# Side chains at the interface of a minibinder and an XRE family regulator

The target is an XRE family transcriptional regulator from Campylobacterales.

Target sequence: MHILNDLTPAELENFYRDIGKNVKNARKEKKISQMQLALAIGHNSVGHIAKAELYKYEKHFSLEQLFKISRILDISLHDLIPE

Starting binder: SNFSDEEEEARQLLLNQLIDAADNVYDKLIEHEDEWDKVPLSLHDKFDAKVDAFVKAFKAGKDAKELKKYLKEVKKVGKEVLKELKEAVEAAAQ

Here is the predicted structure of the unmutated complex.
Amino acid sequence: MHILNDLTPAELENFYRDIGKNVKNARKEKKISQMQLALAIGHNSVGHIAKAELYKYEKHFSLEQLFKISRILDISLHDLIPE
Amino acid sequence: SNFSDEEEEARQLLLNQLIDAADNVYDKLIEHEDEWDKVPLSLHDKFDAKVDAFVKAFKAGKDAKELKKYLKEVKKVGKEVLKELKEAVEAAAQ
Repeated sequence: MHILNDLTPAELENFYRDIGKNVKNARKEKKISQMQLALAIGHNSVGHIAKAELYKYEKHFSLEQLFKISRILDISLHDLIPE
Repeated sequence: SNFSDEEEEARQLLLNQLIDAADNVYDKLIEHEDEWDKVPLSLHDKFDAKVDAFVKAFKAGKDAKELKKYLKEVKKVGKEVLKELKEAVEAAAQ
């Protein structure tokens, strides 16, 4: 068991940036555009998806969004979350 | 074909045009990620709102005539975003 003294802002930012990168890569591999993904999710704008893929304005994907994305792209949720 | 089929075909064509317009803007923004923040956040938000308005109208069953009005606004604001992005990219390449 580890006790977290401090999780630096950079560590959390890198975690979210890696998730966003994984979404972008998985989406491109399936040849699905950002607007197509936004429409498939049904409740997200293309702007949110684009921002979350790049962590713009500290936007990131929620666990619910990642679950939906994994189902839409037909991949494992574990493919989107860094180990 | 009949009237309902033709209207549905027209509606789907406009949805495809919306998809192309939104993708064009966001593909350019991502391609020029370093200049993304030079486009004002308020303009980013304005574009997103126009895209969302089209999608809402489409899901509400608006006809092609109505959807064309929403698409015109998406294209208008998309050009504003791309203009700001182009200027920022050119300034960075000086």

All structures and binding effects described here come from computational prediction, and none has been measured.

## Helix 1 and the surface around the target's Met35

Step 1 puts arginine in place of Ala22 in the binder's helix 1, and predicted affinity decreases. Alanine rests against the target's Met35. Arginine keeps that contact and hydrogen bonds to the target's Gln34 and Val46 backbone, but the binder's Tyr26 comes away from Val46 and Gly47, and its Glu33 loses a backbone hydrogen bond to the target's Lys56. The long side chain probably disturbs its neighbours more than its new bonds repay. The starting design remains the current lead.

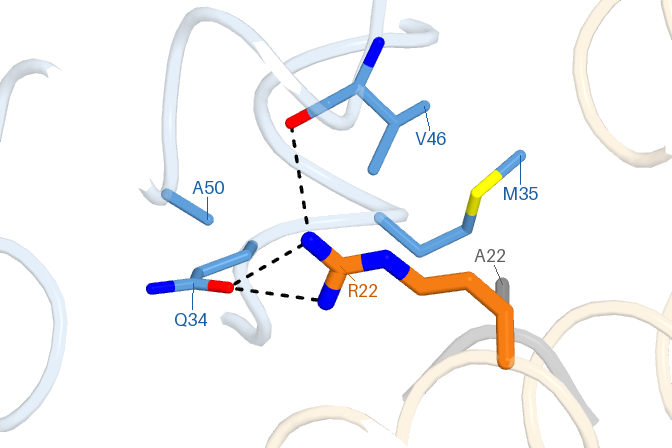
Arginine in place of Ala22 near the target's Gln34, Met35 and Val46, with the old side chain gray, the new one orange and target residues blue. These views use one predicted model apiece and draw its polar contacts as dashes; some don't hold up in repeat predictions, and the text doesn't count them.

With tyrosine in place of Ile19, step 2 leaves predicted affinity about the same. Isoleucine lies against the target's Met35 and Leu39, and tyrosine covers these while also reaching Gln36. Nearby, the binder's Tyr26 trades the target's Ala50 for Gln34. The wider footprint brings no evident benefit, so isoleucine stays.

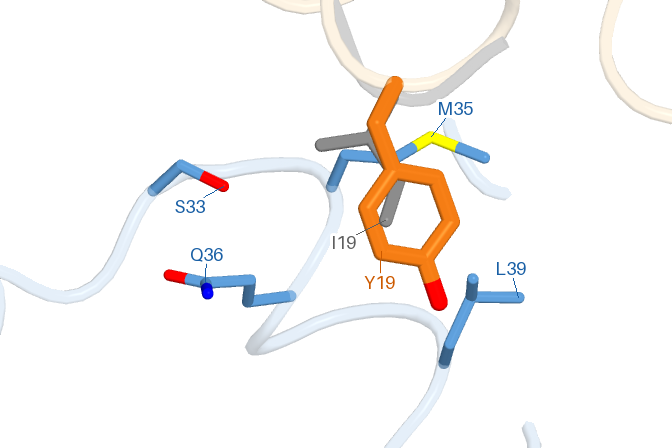
Tyrosine in place of Ile19, beside the target's Met35, Gln36 and Leu39.

Step 3 combines asparagine in place of Leu18 with valine in place of Tyr26, and the modelled interface is about as good as before. Asparagine only grazes the target's Met35, where leucine sat closely, and valine keeps the target's Val46 and Ala50 but not Gly47. New contacts may compensate: the binder's Asp23 settles against Met35, and its Asp48 hydrogen bonds to the target's Ser45. Neither change is kept.

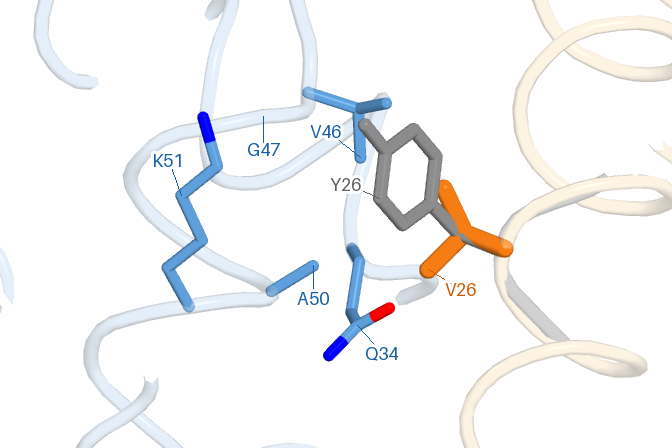
Valine in place of Tyr26, with the target's Val46, Gly47 and Ala50.

## The patch around the target's Leu54 and Tyr57

In step 4, isoleucine in place of Trp36 and threonine in place of Lys59 are predicted to weaken binding greatly. The tryptophan, in helix 2, spreads across the target's Ala50, Lys51, Leu54, Lys56 and Tyr57 and hydrogen bonds to Tyr57, whereas isoleucine reaches only Lys56. In helix 3, threonine gives up the lysine's hydrogen bond to the backbone of the target's Gly42. Losing the broad ring looks like the greater cost, although the pair cannot be separated here. Both are discarded.

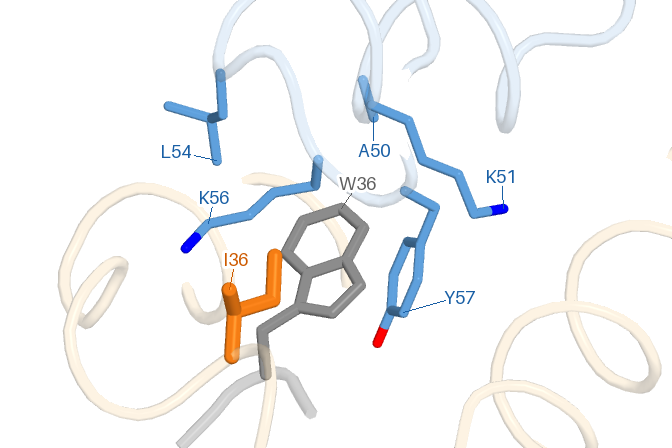
Isoleucine in place of Trp36, facing the target's Ala50, Lys51, Leu54, Lys56 and Tyr57.

Step 5 puts threonine in place of Ile30 and phenylalanine in place of Trp36, and predicted affinity increases. Ile30, in helix 1, only skims the target, while threonine sits against the target's Leu54. Phenylalanine keeps most of the tryptophan's footprint but loses Tyr57. That target tyrosine instead gains a contact with the binder's Asp37 and a hydrogen bond to the binder's Val39 backbone. Neither change can take sole credit, and both enter the current lead.

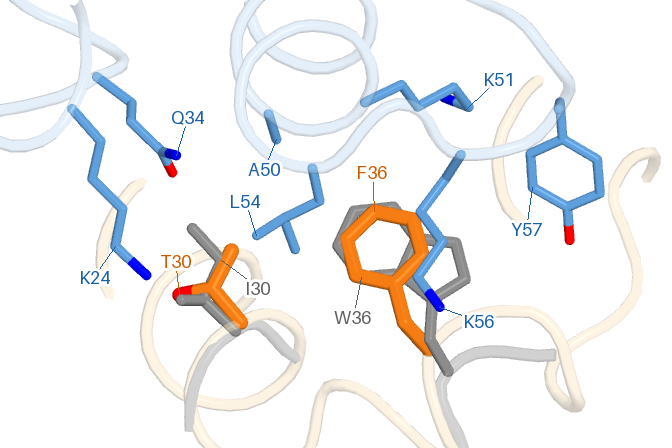
Threonine in place of Ile30 and phenylalanine in place of Trp36, near the target's Ala50, Lys51, Leu54, Lys56 and Tyr57.

## Along helices 1 and 3

For step 6, with isoleucine in place of Leu15 and valine in place of Leu18, predicted affinity is lower. The binder loses a glancing contact between position 15 and the target's Leu39, and a closer one between position 18 and Met35. Because step 3 tolerates loosening the latter, lost contact may not be the whole explanation. Both new residues branch at the beta carbon, which suits a helix less well than leucine does. The leucines stay.

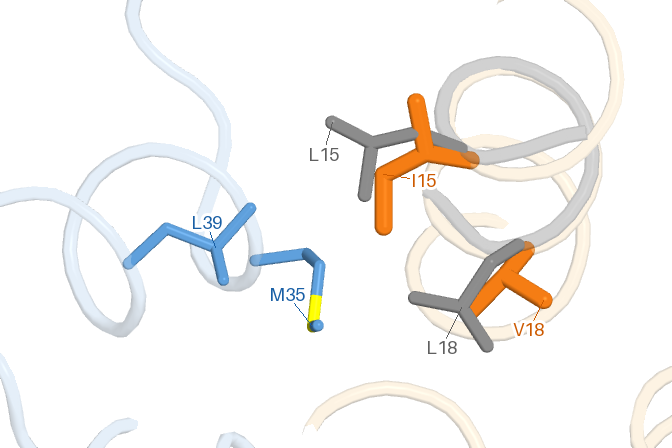
Isoleucine in place of Leu15 and valine in place of Leu18, with the target's Met35 and Leu39.

Serine in place of Ala53, in step 7, makes essentially no difference to predicted affinity. Neither residue at this helix 3 position has a lasting contact with the target, so the added hydroxyl has no partner across the interface. The current lead keeps alanine.

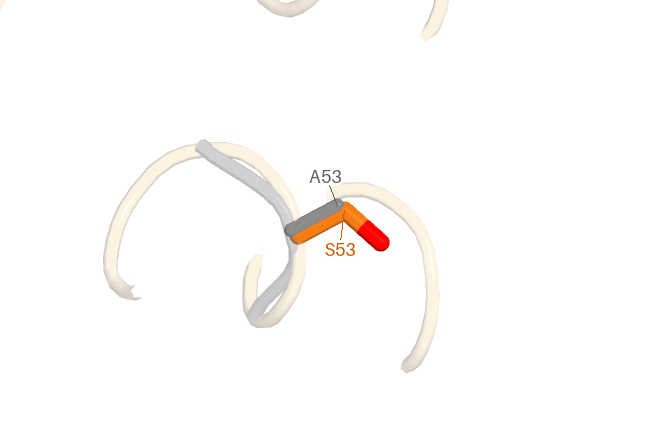
Serine in place of Ala53, with no target residue near enough to be drawn.

Step 8, glutamate in place of Ile19, is predicted to destabilize the complex. Glutamate still lies against the target's Met35 and Leu39, but it brings a charge to a nonpolar surface without forming a salt bridge. The likely cost is partly removing water from the carboxylate. The binder's His44 also loses contact with the target's Lys51, and the change is dropped.

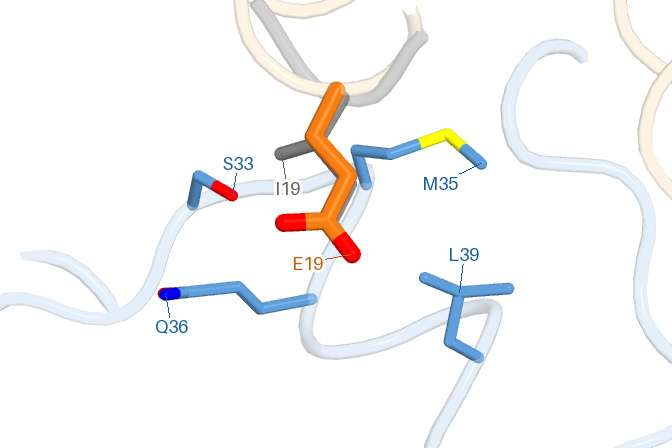
Glutamate in place of Ile19, next to the target's Met35 and Leu39.

When step 9 puts tryptophan in place of Leu41 in helix 3, the modelled interface deteriorates. Leucine leans on the target's Tyr57, and tryptophan adds Lys51. However, the binder's Val39 and His44 lose their contacts with Tyr57, and its Phe36 leaves the target's Ala50. As in step 1, a larger residue appears to gain contact at its neighbours' expense. Leucine is retained.

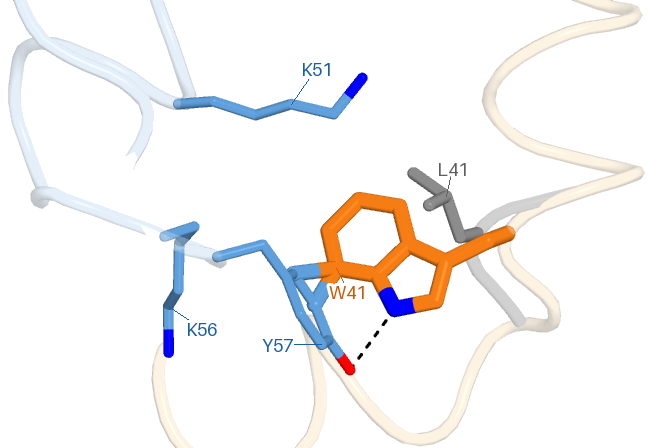
Tryptophan in place of Leu41, beside the target's Lys51, Lys56 and Tyr57.

Step 10 introduces proline in place of Ile19, and predicted affinity decreases sharply. Position 19 no longer holds the target's Met35 or Leu39, and the binder's Ala22 also loses Met35. Proline has no backbone amide hydrogen for a helical hydrogen bond, so it probably distorts helix 1 as well as removing hydrophobic contact. The current lead is unchanged.

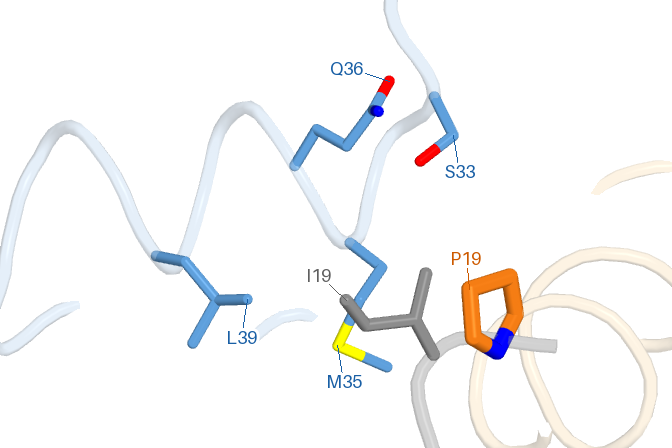
Proline in place of Ile19, with the target's Ser33, Met35, Gln36 and Leu39.

With leucine in place of Asp48 in step 11, predicted affinity is much lower. This helix 3 aspartate forms a salt bridge with the target's Lys51, while leucine merely touches Gly47. The binder's His44 also loses Lys51 and Tyr57, and its Val39 loses the hydrogen bond to Tyr57. Removing the charge pair seems to loosen the surrounding region, and aspartate stays.

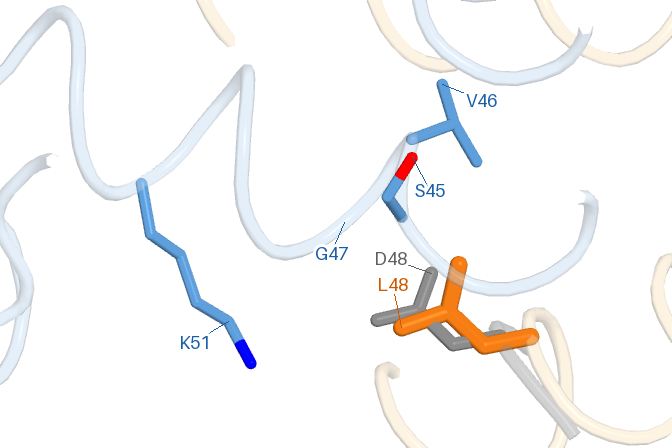
Leucine in place of Asp48, near the target's Ser45, Gly47 and Lys51.

## The neighbourhoods of the target's Lys51 and Met35

Step 12 pairs aspartate in place of Leu15 with leucine in place of Phe36, and is predicted to weaken binding severely. The binder cannot be placed reliably on the target, so there are no new contacts to interpret. The pair puts a charge near the target's Leu39 and removes the ring covering Ala50, Lys51, Leu54 and Lys56. Either could contribute, and neither is kept.

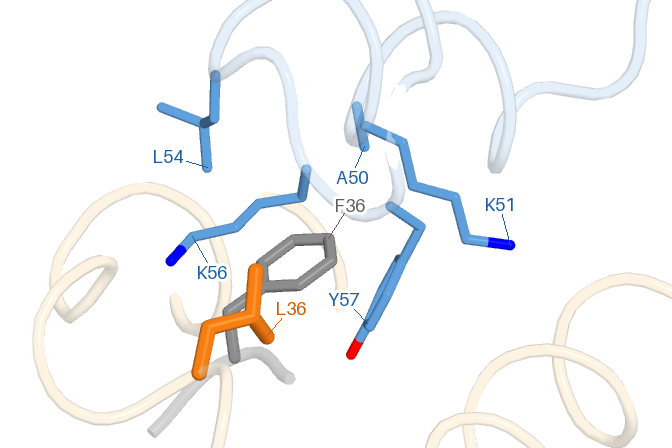
Leucine in place of Phe36, with the target's Ala50, Lys51, Leu54 and Lys56.

In step 13, asparagine in place of Asp23 lowers predicted affinity. Both residues hydrogen bond from helix 1 to the target's Ser33 and Met35 backbone, so the contacts alone do not explain the result. One possibility is that a charged carboxylate accepts these bonds more strongly than a neutral amide. The current lead retains aspartate.

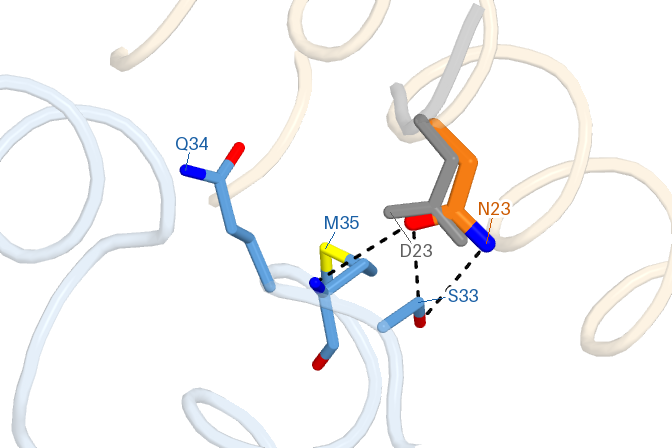
Asparagine in place of Asp23, facing the target's Ser33, Gln34 and Met35.

Step 14 puts glutamate in place of both Leu41 and Asp52, and predicted affinity holds roughly steady. Glu41 keeps contact with the target's Tyr57, and Glu52 moves closer to its Ser45. The target's Lys51 gains salt bridges with the binder's Glu41 and Asp45, but loses its bridge to Asp48 and its contact with His44. This looks like an even exchange of partners, and the changes are not carried forward.

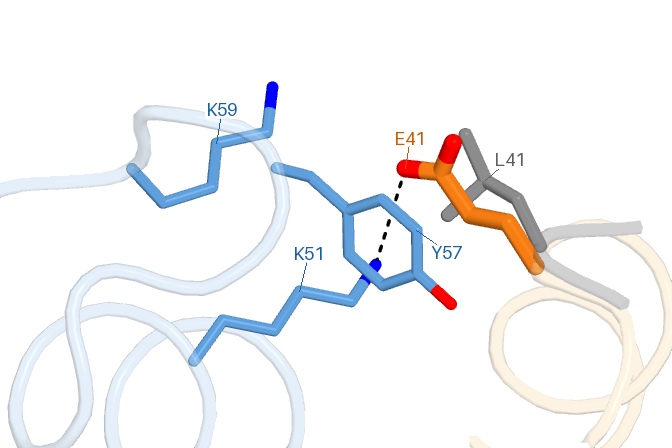
Glutamate in place of Leu41, near the target's Lys51 and Tyr57.

Leucine in place of His44, in step 15, is predicted to stabilize the complex. Both side chains extend from helix 3 to the target's Lys51 and Tyr57. Elsewhere, the binder's Asp23 gains contact with the target's Met35, while its Phe36 loses Ala50 and its Asp37 no longer lies against Tyr57. These shifts offer no clear explanation, but leucine favors helices and may better suit the tyrosine ring and the lysine's hydrocarbon stem. Leu44 joins the current lead.

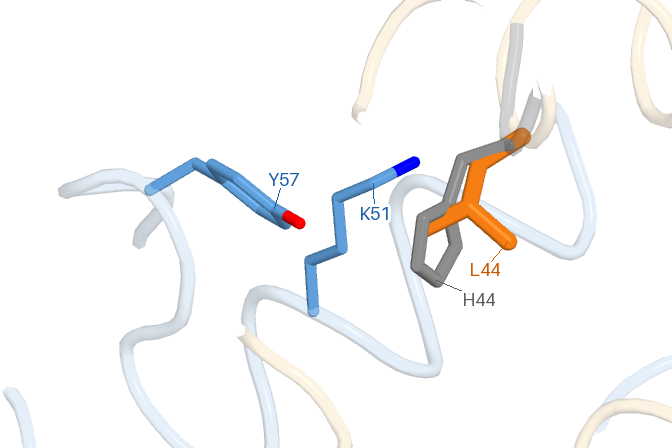
Leucine in place of His44, beside the target's Lys51 and Tyr57.

Step 16 puts tryptophan, the starting residue, in place of Phe36, and the modelled interface improves. Phenylalanine at this stage touches the target's Lys51, Leu54, Lys56 and Tyr57, and tryptophan exchanges Tyr57 for Ala50. The binder's Thr30, Glu33 and Asp37 lose some contact with the target, but the larger ring plausibly fills the patch better. This hints that Thr30 supplies the gain in step 5, although the comparison is indirect because position 44 now differs. Trp36 is carried forward.

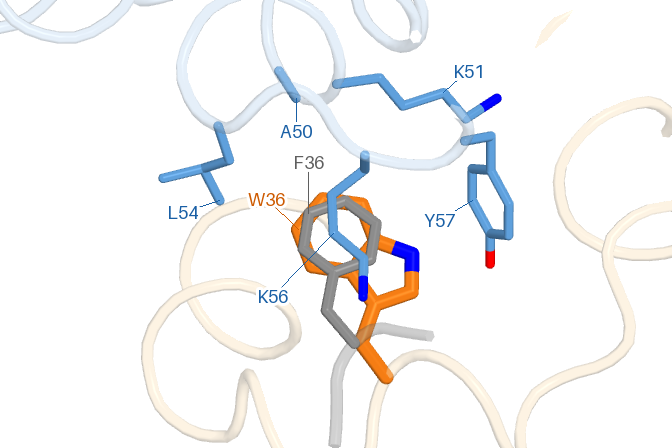
Tryptophan in place of Phe36, with the target's Ala50, Lys51, Leu54, Lys56 and Tyr57.

With phenylalanine in place of Ile19 in step 17, predicted affinity decreases. The ring touches the target's Met35, Gln36 and Leu39, but the binder's Val55 loses its contact with Leu39. Tyrosine reaches the same residues in step 2 without that loss or a predicted penalty, so the cause may be disturbed packing in this version of the binder more than ring size itself. Isoleucine remains.

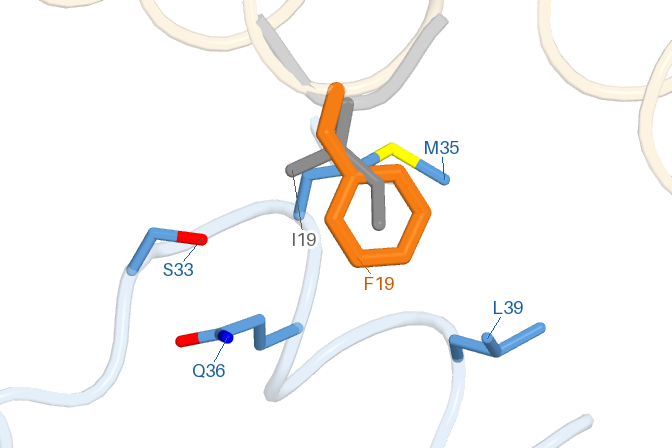
Phenylalanine in place of Ile19, next to the target's Met35, Gln36 and Leu39.

Step 18, serine in place of Asp23, is predicted to destabilize the complex markedly. Serine still hydrogen bonds to the target's Ser33, but it neither bonds to the Met35 backbone nor rests against that residue. Together with the milder penalty for asparagine, this suggests that both reach and charge matter here. The change is set aside.

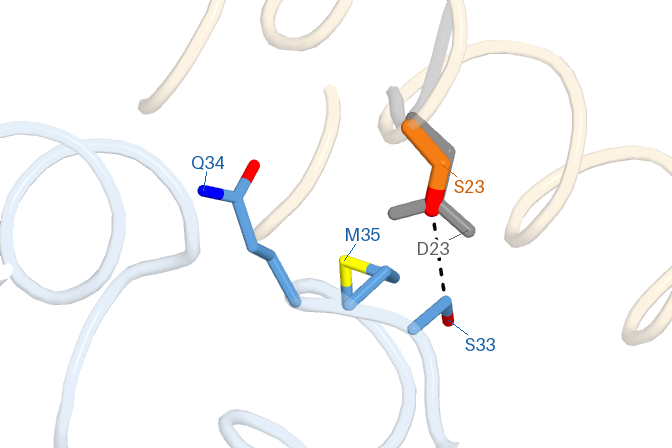
Serine in place of Asp23, near the target's Ser33, Gln34 and Met35.

In step 19, serine in place of Asp48 is predicted to weaken binding. A hydrogen bond to the target's Ser45 replaces the salt bridge with Lys51 and apparently does not make up for it. The penalty is smaller than for leucine in step 11, perhaps because serine keeps a polar interaction, though the surrounding binder also differs. Asp48 stays.

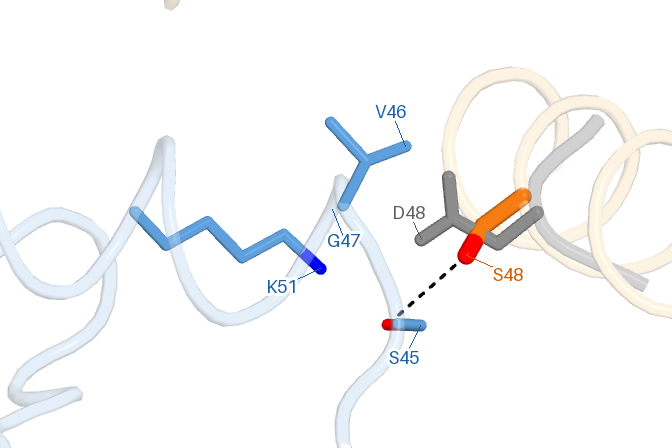
Serine in place of Asp48, with the target's Ser45, Gly47 and Lys51.

## The interface as a whole

The best design in the series is the lead from step 16, and its predicted affinity is much higher than that of the start. It carries threonine in place of Ile30 and leucine in place of His44, with the original tryptophan at position 36, and its interface is modelled with confidence.

Final binder: SNFSDEEEEARQLLLNQLIDAADNVYDKLTEHEDEWDKVPLSLLDKFDAKVDAFVKAFKAGKDAKELKKYLKEVKKVGKEVLKELKEAVEAAAQ

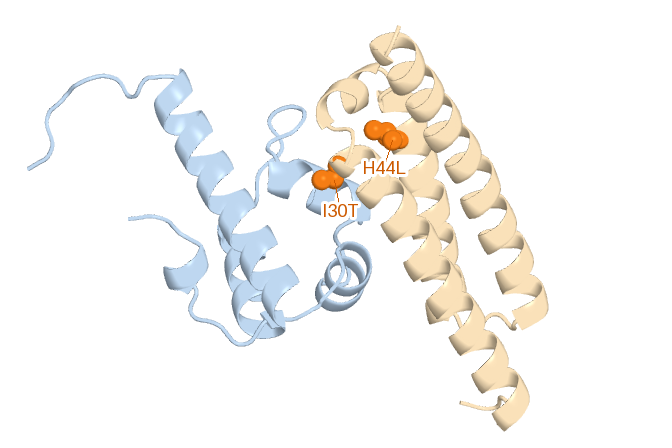
The final complex, with the target pale blue, the binder pale orange and the side chains that differ from the start shown as orange spheres.

Over the target's Met35 and Leu39, the predictions favor compact nonpolar side chains, supplied by the binder's Leu18, Ile19, Ala22, Val51 and Val55. Beside them, they favor aspartate at binder position 23, bonded to the target's Ser33 and Met35 backbone. The binder's Tyr26 covers the target's Val46, Gly47 and Ala50, although valine is tolerated there as part of a pair.

Across the target's Ala50, Lys51, Leu54 and Lys56, the predictions favor a broad aromatic ring at binder position 36, preferably tryptophan. Leucines at binder positions 41 and 44 suit the area around the target's Tyr57, and aspartate at 48 complements the charge of its Lys51. Threonine at binder position 30 belongs to the favored combination, but is never tested alone.

The predicted liabilities in the binder are proline, glutamate or phenylalanine at 19, arginine at 22, tryptophan at 41, and neutral replacements for Asp23 or Asp48. Pairs that put an aliphatic residue at 36, or beta-branched residues at 15 and 18, are also disfavored. Throughout, a side chain's new contacts have to be weighed against those its neighbours lose.